The target was a bacterial protein of the TfoX/Sxy family, modelled with this sequence: MDTAERYATVVKALRRSRGVTTDAKGGFGTGALKTNDRIFAMLASGDRFVVKLPRSRVDALVDAGEGERYDPRHDGRLMKEWLVVGSRDGARWLALAKEALQFVRG

Its site was a patch of β-strands and neighbouring loops, with nonpolar side chains bordered by lysines and arginines. The starting design was a helical minibinder of 80 residues: NEEEEGMNPEQKRMLRILRRAERMVLKAPPKEFEHMKRILKVLKKKVEKLNSKKLMRFIMFLMALLQIFMEEHEEEAAQQ

The predicted pose of the binder on its target:
Amino acid sequence: MDTAERYATVVKALRRSRGVTTDAKGGFGTGALKTNDRIFAMLASGDRFVVKLPRSRVDALVDAGEGERYDPRHDGRLMKEWLVVGSRDGARWLALAKEALQFVRG
Amino acid sequence: NEEEEGMNPEQKRMLRILRRAERMVLKAPPKEFEHMKRILKVLKKKVEKLNSKKLMRFIMFLMALLQIFMEEHEEEAAQQ
């Protein structure tokens, strides 16, 4: 399963959750996942899956070797509450996206 | 086919999205988003000449990035 298909599976699972929306203008399963109009997960450039988590959770996952901090500008300015997920496992992606949903939902 | 300016409905939709992105960037600190302003200008020219799902997906990705940058900026300001 390629990265785009893996992400689309996450979108399919979460679109049924209350308050979750996604933009399908570029095709189903391609848009960022949002709750309350705030993004909590998306497929970024370079086939990278990124999720918004509390800084302490990002720190713990990075320290455990499960991802790295997101650098969308490619200039060393790392985002503190965005994790690039290291795993290529769709079940892990879904689990982390659910954590992100709970964090952003409040 | 769209007869106005030679653009079809999908091209017009992409331009509306890009104009919304420009409004968001105007509210941000200029230094932080100067690169994004330049990208948006290039994309507006491309939309006038191209119509594709790939271009729409790229525009939506840039909108998501812009939103993430704005949210991070707001969060940092609230911490000061």
């Amino acid at each position: 399963m390629d990265t785009a298909e893996r992400y689309a599976t996450v979108v399919k699972a979460l679109r049924r959750s209350r308050g979750v929306t996604t933009d399908a203008k570029g095709g189903f399963g391609t848009g960022a996942l949002k709750t309350n109009d705030r993004i909590f997960a998306m497929l970024a450039s370079g086939d990278r899956f990124v999720v918004k988590l509390p800084r302490s959770r990002v720190d713990a996952l990075v320290d455990a070797g499960e991802g790295e901090r997101y650098d969308p500008r490619h200039d060393g300015r790392l985002m503190k509450e965005w994790l690039v997920v290291g795993s290529r496992d769709g079940a892990r992606w879904l689990a982390l996206a659910k954590e992100a949903l709970q964090f952003v939902r409040g | 086919n769209e007869e106005e300016e030679g653009m079809n409905p999908e091209q017009k939709r992409m331009l509306r999205i890009l104009r919304r992105a420009e409004r968001m960037v105007l509210k941000a600190p200029p230094k932080e988003f100067e690169h994004m302003k330049r990208i948006l200008k290039v994309l507006k020219k491309k939309v006038e000449k191209l119509n594709s799902k790939k271009l729409m997906r790229f525009i939506m990705f840039l909108m998501a990035l812009l939103q993430i940058f704005m949210e991070e900026h707001e969060e940092e300001a609230a911490q000061q």

The binder's third helix lay across the site, running from target loop residues K25 and G26, over I39, M42 and W82, to R38 and K52. All structures and changes in binding described here were computed, with nothing measured in the lab. Each candidate was made from the best design so far, called the baseline, and compared with it.

The first candidate was K53Q, in the third helix, where the lysine lay against target G26. It ranked about the same, and the baseline stayed. Glutamine kept that contact, which suggested that a positive charge was not needed there.

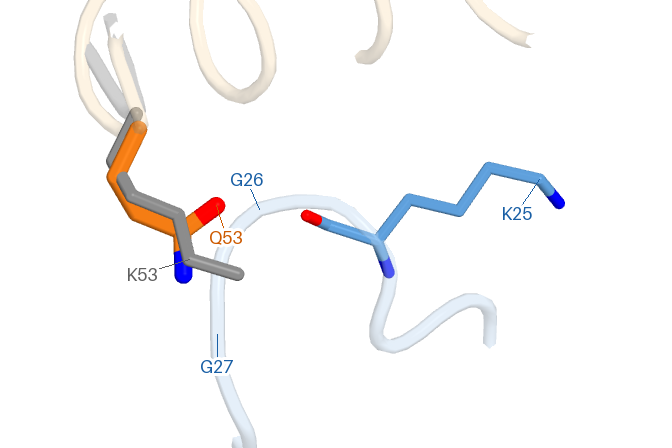
K53Q with target K25, G26 and G27, the old side chain in gray, the new in orange and target residues in blue. Each close-up shows one of several predicted models, with close polar atoms joined by dashes; the description keeps to bonds found in a majority of the models.

E72D shortened a glutamate that rested on target M79, toward the other end of that helix. It was predicted to diminish binding. Aspartate still reached M79, but binder Q67 lost its hydrogen bond to target K34 and binder E71 left target R38. Although the charge was unchanged, the shorter side chain may have altered how the helix sat.

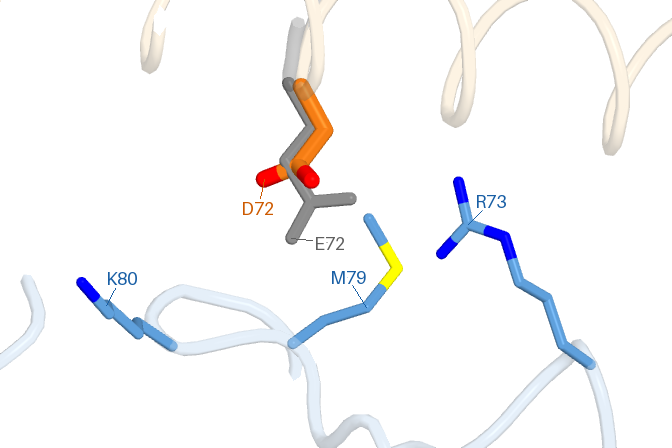
E72D beside target R73, M79 and K80.

In the second helix, E32W replaced a glutamate that formed a salt bridge with target R77. The calculation disfavored it. Tryptophan only grazed target R73, so the mutation appeared to give up a charge pair without finding a surface for the large ring to cover.

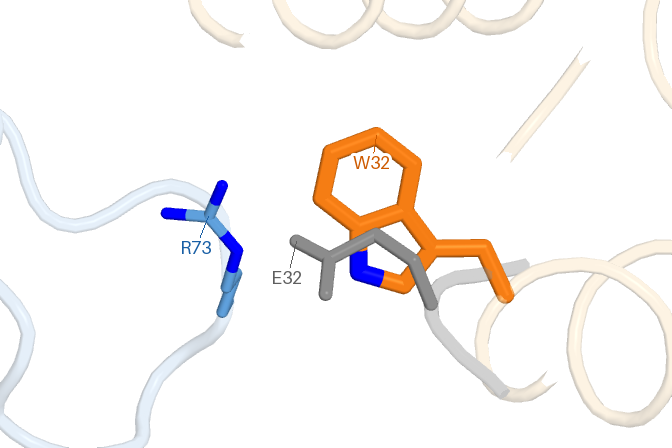
E32W with target R73, the old binder overlaid on the new pose.

F61R changed a phenylalanine midway along the third helix, whose ring lay against target A44 and S45. This candidate ranked worse. Arginine made only glancing contact with target L43 and D47, and a charged group was probably a poor substitute for a nonpolar ring on this strand.

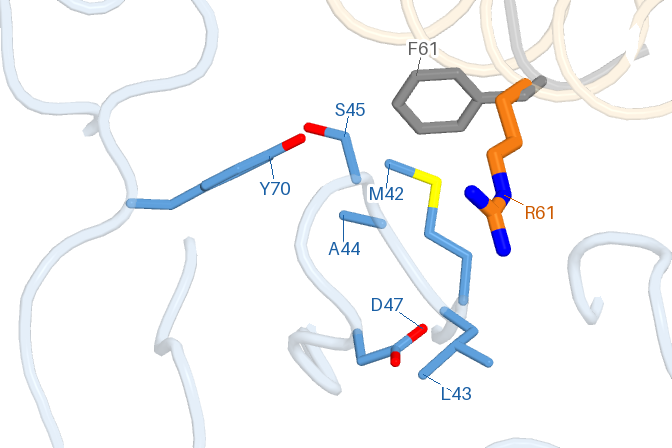
F61R among target M42, L43, A44, S45, D47 and Y70.

F61L exchanged the same ring over target A44 and S45 for leucine. Predicted binding was essentially unchanged, and phenylalanine was retained. Leucine merely brushed target T30 and L43, so nonpolar character seemed to matter more here than the ring's particular contacts.

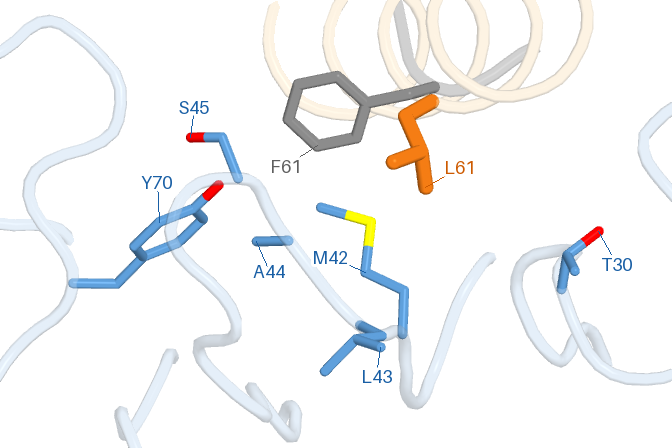
F61L among target T30, M42, L43, A44, S45 and Y70.

E72R reversed the charge of the glutamate on target M79. It ranked level with the baseline and was not carried forward. In a shifted pose, arginine kept the M79 contact, formed salt bridges with target D71 and D75, and hydrogen-bonded to the backbone of target R77. It also lay against the positively charged R73 and R77 of that loop, and repulsion may have offset the gains.

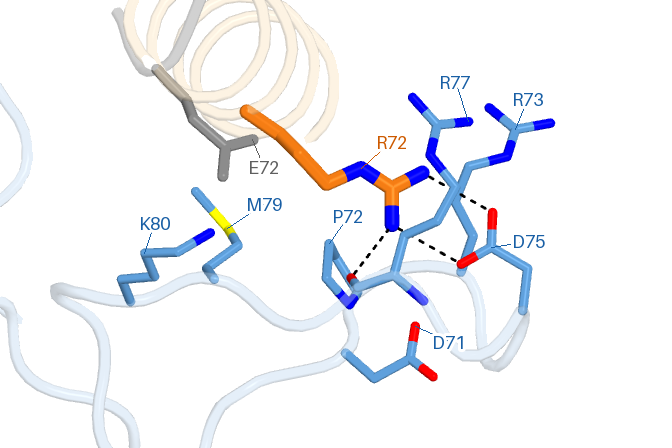
E72R with target D71, P72, R73, D75, R77 and M79.

The next mutation, E71G, removed a third-helix side chain that leaned on target R38. It was predicted to diminish binding greatly. The complex could no longer be modelled with confidence, leaving no new contacts to interpret. Loss of the R38 contact and glycine's tendency to loosen a helix were both plausible causes.

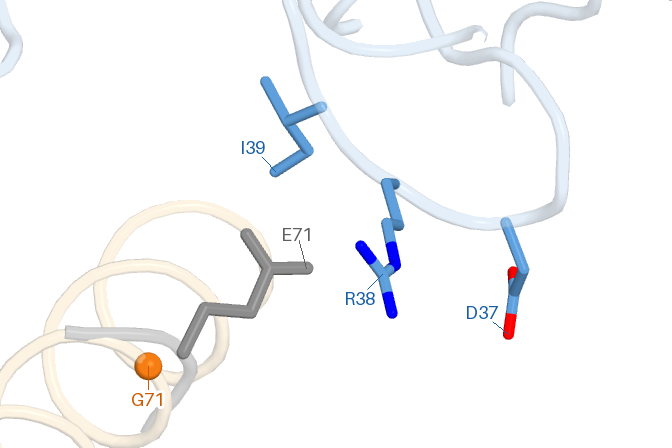
E71G with target D37, R38 and I39.

I68F put an aromatic ring in place of the third-helix isoleucine nestled among target M42, M79 and W82. The calculation strongly disfavored it and gave no reliable placement for the binder. Both residues are hydrophobic, so the likely problem was shape: the larger, rigid ring may not have fitted the space that held isoleucine.

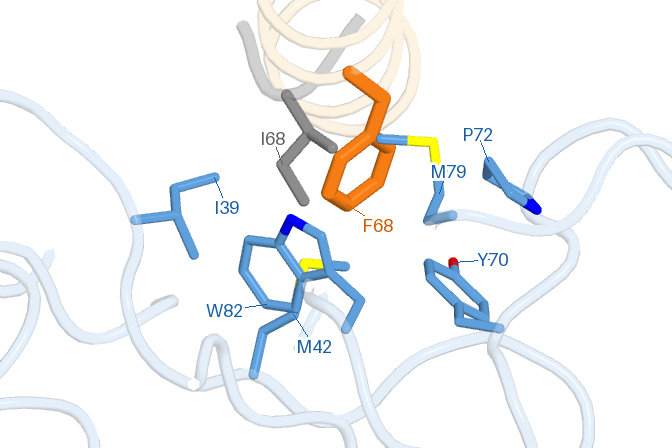
I68F among target I39, M42, Y70, P72, M79 and W82.

One position along, F69Y added a hydroxyl to the ring that lay against target P72 and R73. It was expected to hurt binding. Tyrosine kept those contacts and hydrogen-bonded to both the backbone and side chain of R73, while distant contacts with target K25 and G26 were lost. The new bonds may not have repaid the cost of taking the hydroxyl out of water.

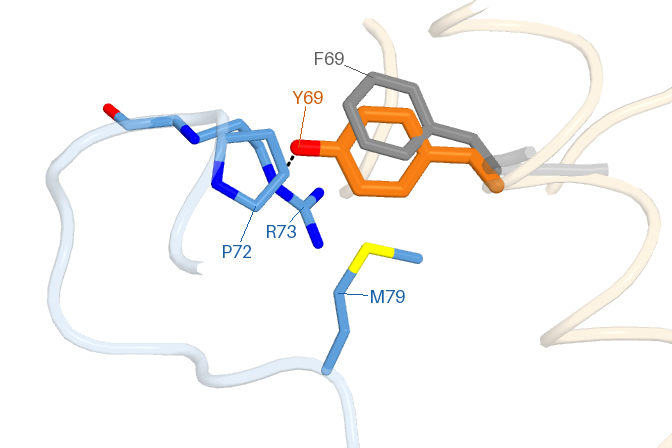
F69Y beside target P72, R73 and M79.

M56L altered a methionine early in the third helix that touched target K25 and G26. The ranking hardly moved, and methionine stayed. Leucine met the same residues, suggesting that either nonpolar side chain could serve at this loop.

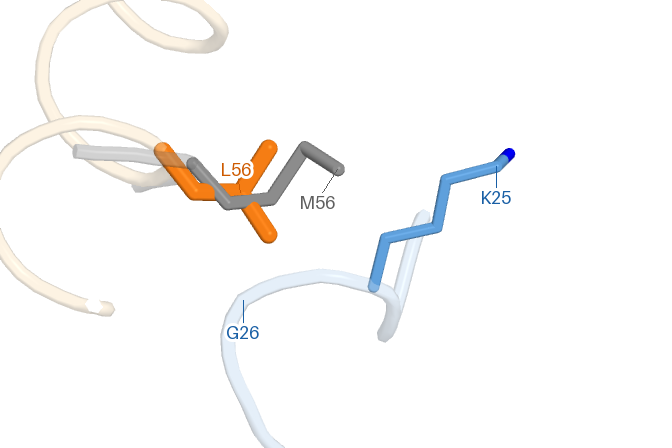
M56L beside target K25 and G26.

A turn further on, M60R replaced the methionine lying against target D23 and K25. It ranked worse. Arginine formed no salt bridge with D23 and only skimmed it, while nearby binder residues lost contact with target K25 and G26. A positive charge probably suited the lysine's surroundings less well than methionine's neutral, flexible chain.

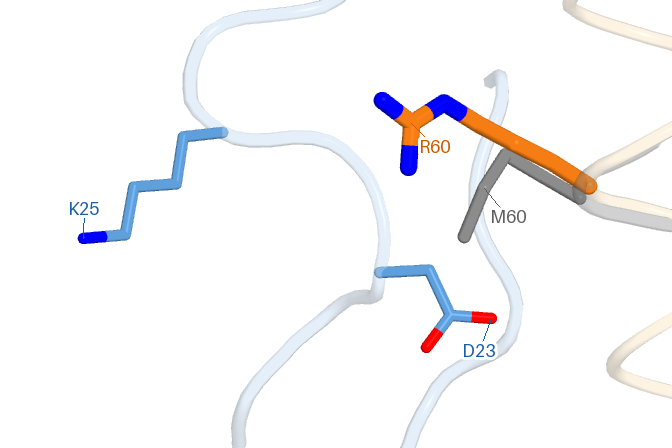
M60R beside target D23 and K25.

Near the end of the third helix, E75A removed a glutamate that formed salt bridges with target R38 and K52 while sitting close to the like-charged target E81. The mutation was predicted to diminish binding. Alanine had no lasting contact with the target, so the salt bridges had apparently outweighed any repulsion from E81.

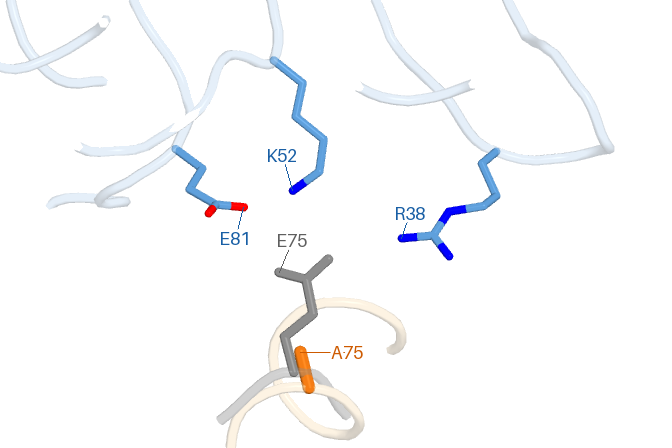
E75A with target R38, K52 and E81.

E72A cut the glutamate on target M79 back to a methyl group. It was disfavored by the calculation. Alanine scarcely reached M79. Taken with aspartate and arginine, this suggested that the position depended more on side-chain length than on charge.

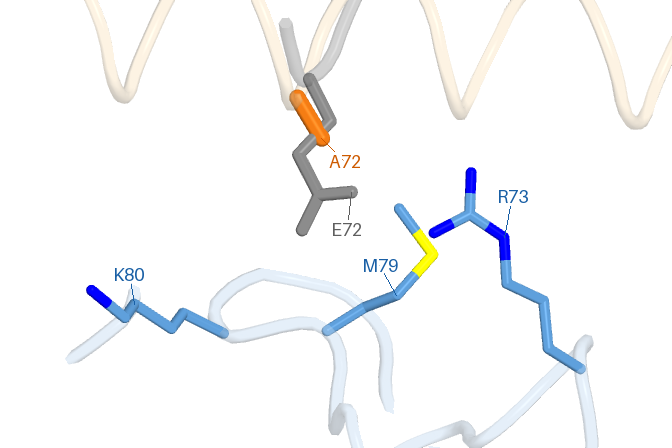
E72A beside target R73, M79 and K80.

E72G removed that side chain from target M79 altogether. The candidate ranked worse. Glycine was left with only faint contact, and the pose shifted: binder E71 gained a salt bridge to target K52 and a hydrogen bond to target W82, while binder Q67 lost its bond to the backbone of target D37. Insufficient reach was again the likely cause, perhaps compounded by a looser helix.

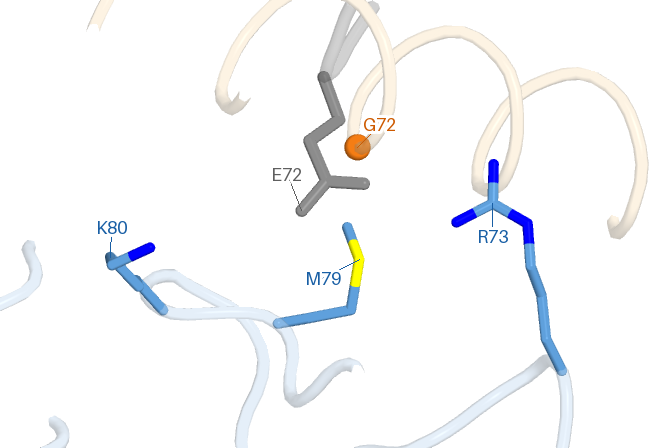
E72G beside target R73, M79 and K80.

F61N placed a small amide where the phenylalanine had covered target A44 and S45. It was expected to hurt binding. Asparagine lightly touched target T30 and L43, just as the tolerated leucine had. Similar contacts with a different outcome pointed to polarity, though asparagine's poor fit to helices may have contributed.

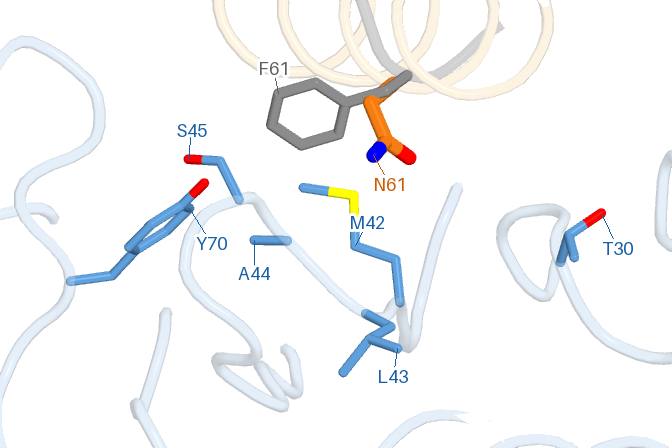
F61N among target T30, M42, L43, A44, S45 and Y70.

A64G took the methyl group off a mid-helix alanine that was in marginal contact with target A32, I39 and M42. It was predicted to boost binding and became the baseline. Glycine itself only grazed I39 and M42, but binder M60 gained contact with target G26 and T30, and binder F61 with M42, even as other contacts at target K25 and G26 lapsed. Losing the methyl may have let the third helix settle closer to the strands.

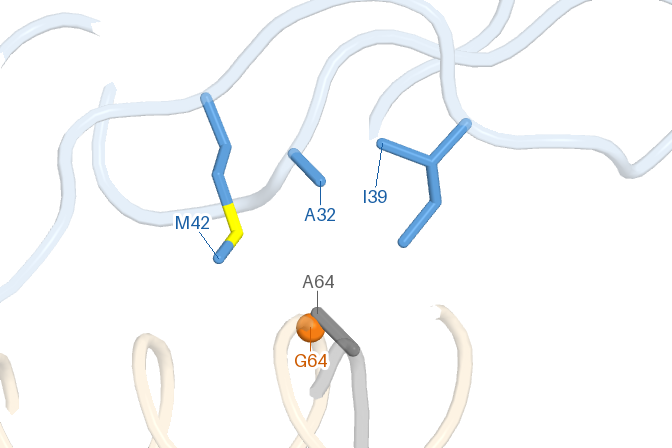
A64G facing target A32, I39 and M42.

On the A64G baseline, N51Q lengthened a residue in the loop between the second and third helices that had no persistent target contact. It ranked far better and was carried forward. Glutamine made no stable contact either, but binder L26 now met target R73, binder K44 formed a salt bridge with target D23, and binder M60 traded target G26 for G31. The loop may have adjusted how the helices sat together, though the contacts did not establish a cause.

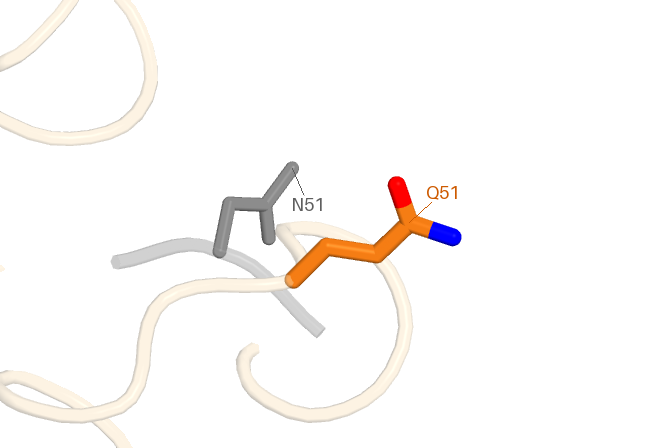
N51Q with the old binder overlaid on the new pose and no target residue near enough to draw.

K44H replaced the second-helix lysine that paired with target D23. It was expected neither to help nor to hurt, and lysine was kept. Histidine had no consistent target contact, while binder K53 picked up target F28 and binder M60 left target T30. The salt bridge therefore seemed dispensable, and unlikely by itself to explain the gain from N51Q.

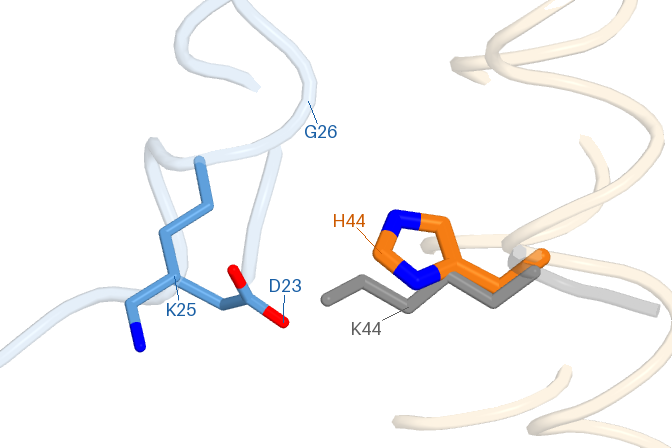
K44H with target D23, K25 and G26.

The best design was N51Q+A64G, which ranked far better than the start and had a confidently predicted interface. Its sequence was: NEEEEGMNPEQKRMLRILRRAERMVLKAPPKEFEHMKRILKVLKKKVEKLQSKKLMRFIMFLMGLLQIFMEEHEEEAAQQ

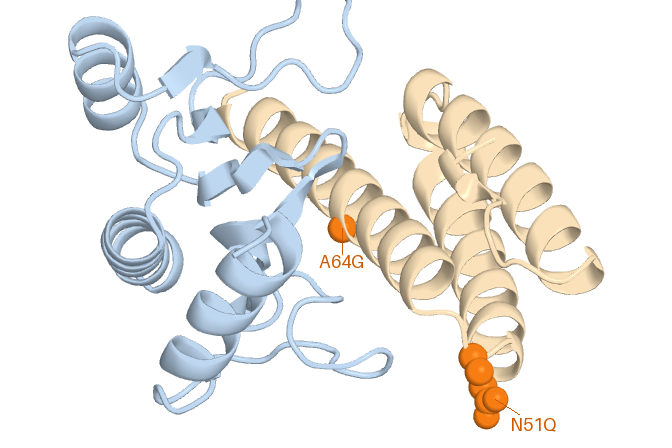
The final complex, with the target in pale blue, the binder in pale orange and the changes N51Q+A64G as orange spheres.

The predictions favored a binder helix with a closely fitted nonpolar centre. Binder I68 sat among target I39, M42, M79 and W82, where isoleucine was much preferred to phenylalanine. Binder position 61 called for a hydrophobic residue, phenylalanine or leucine, and position 60 did better with methionine than arginine. Phenylalanine was preferred to tyrosine at binder position 69, against target P72 and R73. Glycine was favored over alanine at binder position 64, facing the strands, and glutamine over asparagine at loop position 51, although that mutation was tested only alongside G64.

Around this centre, the predictions favored keeping binder E71 against target R38, binder E75 paired with target R38 and K52, and a long side chain of either charge at binder position 72 to reach target M79. Binder Q67 hydrogen-bonded to target K34 and the backbone of D37 but was never varied, while binder positions 44, 53 and 56 each tolerated the substitution tried. The binder changes to avoid were an aromatic ring at 68, arginine at 60, polar or charged residues at 61, short side chains at 71, 72 or 75, and tryptophan in place of E32.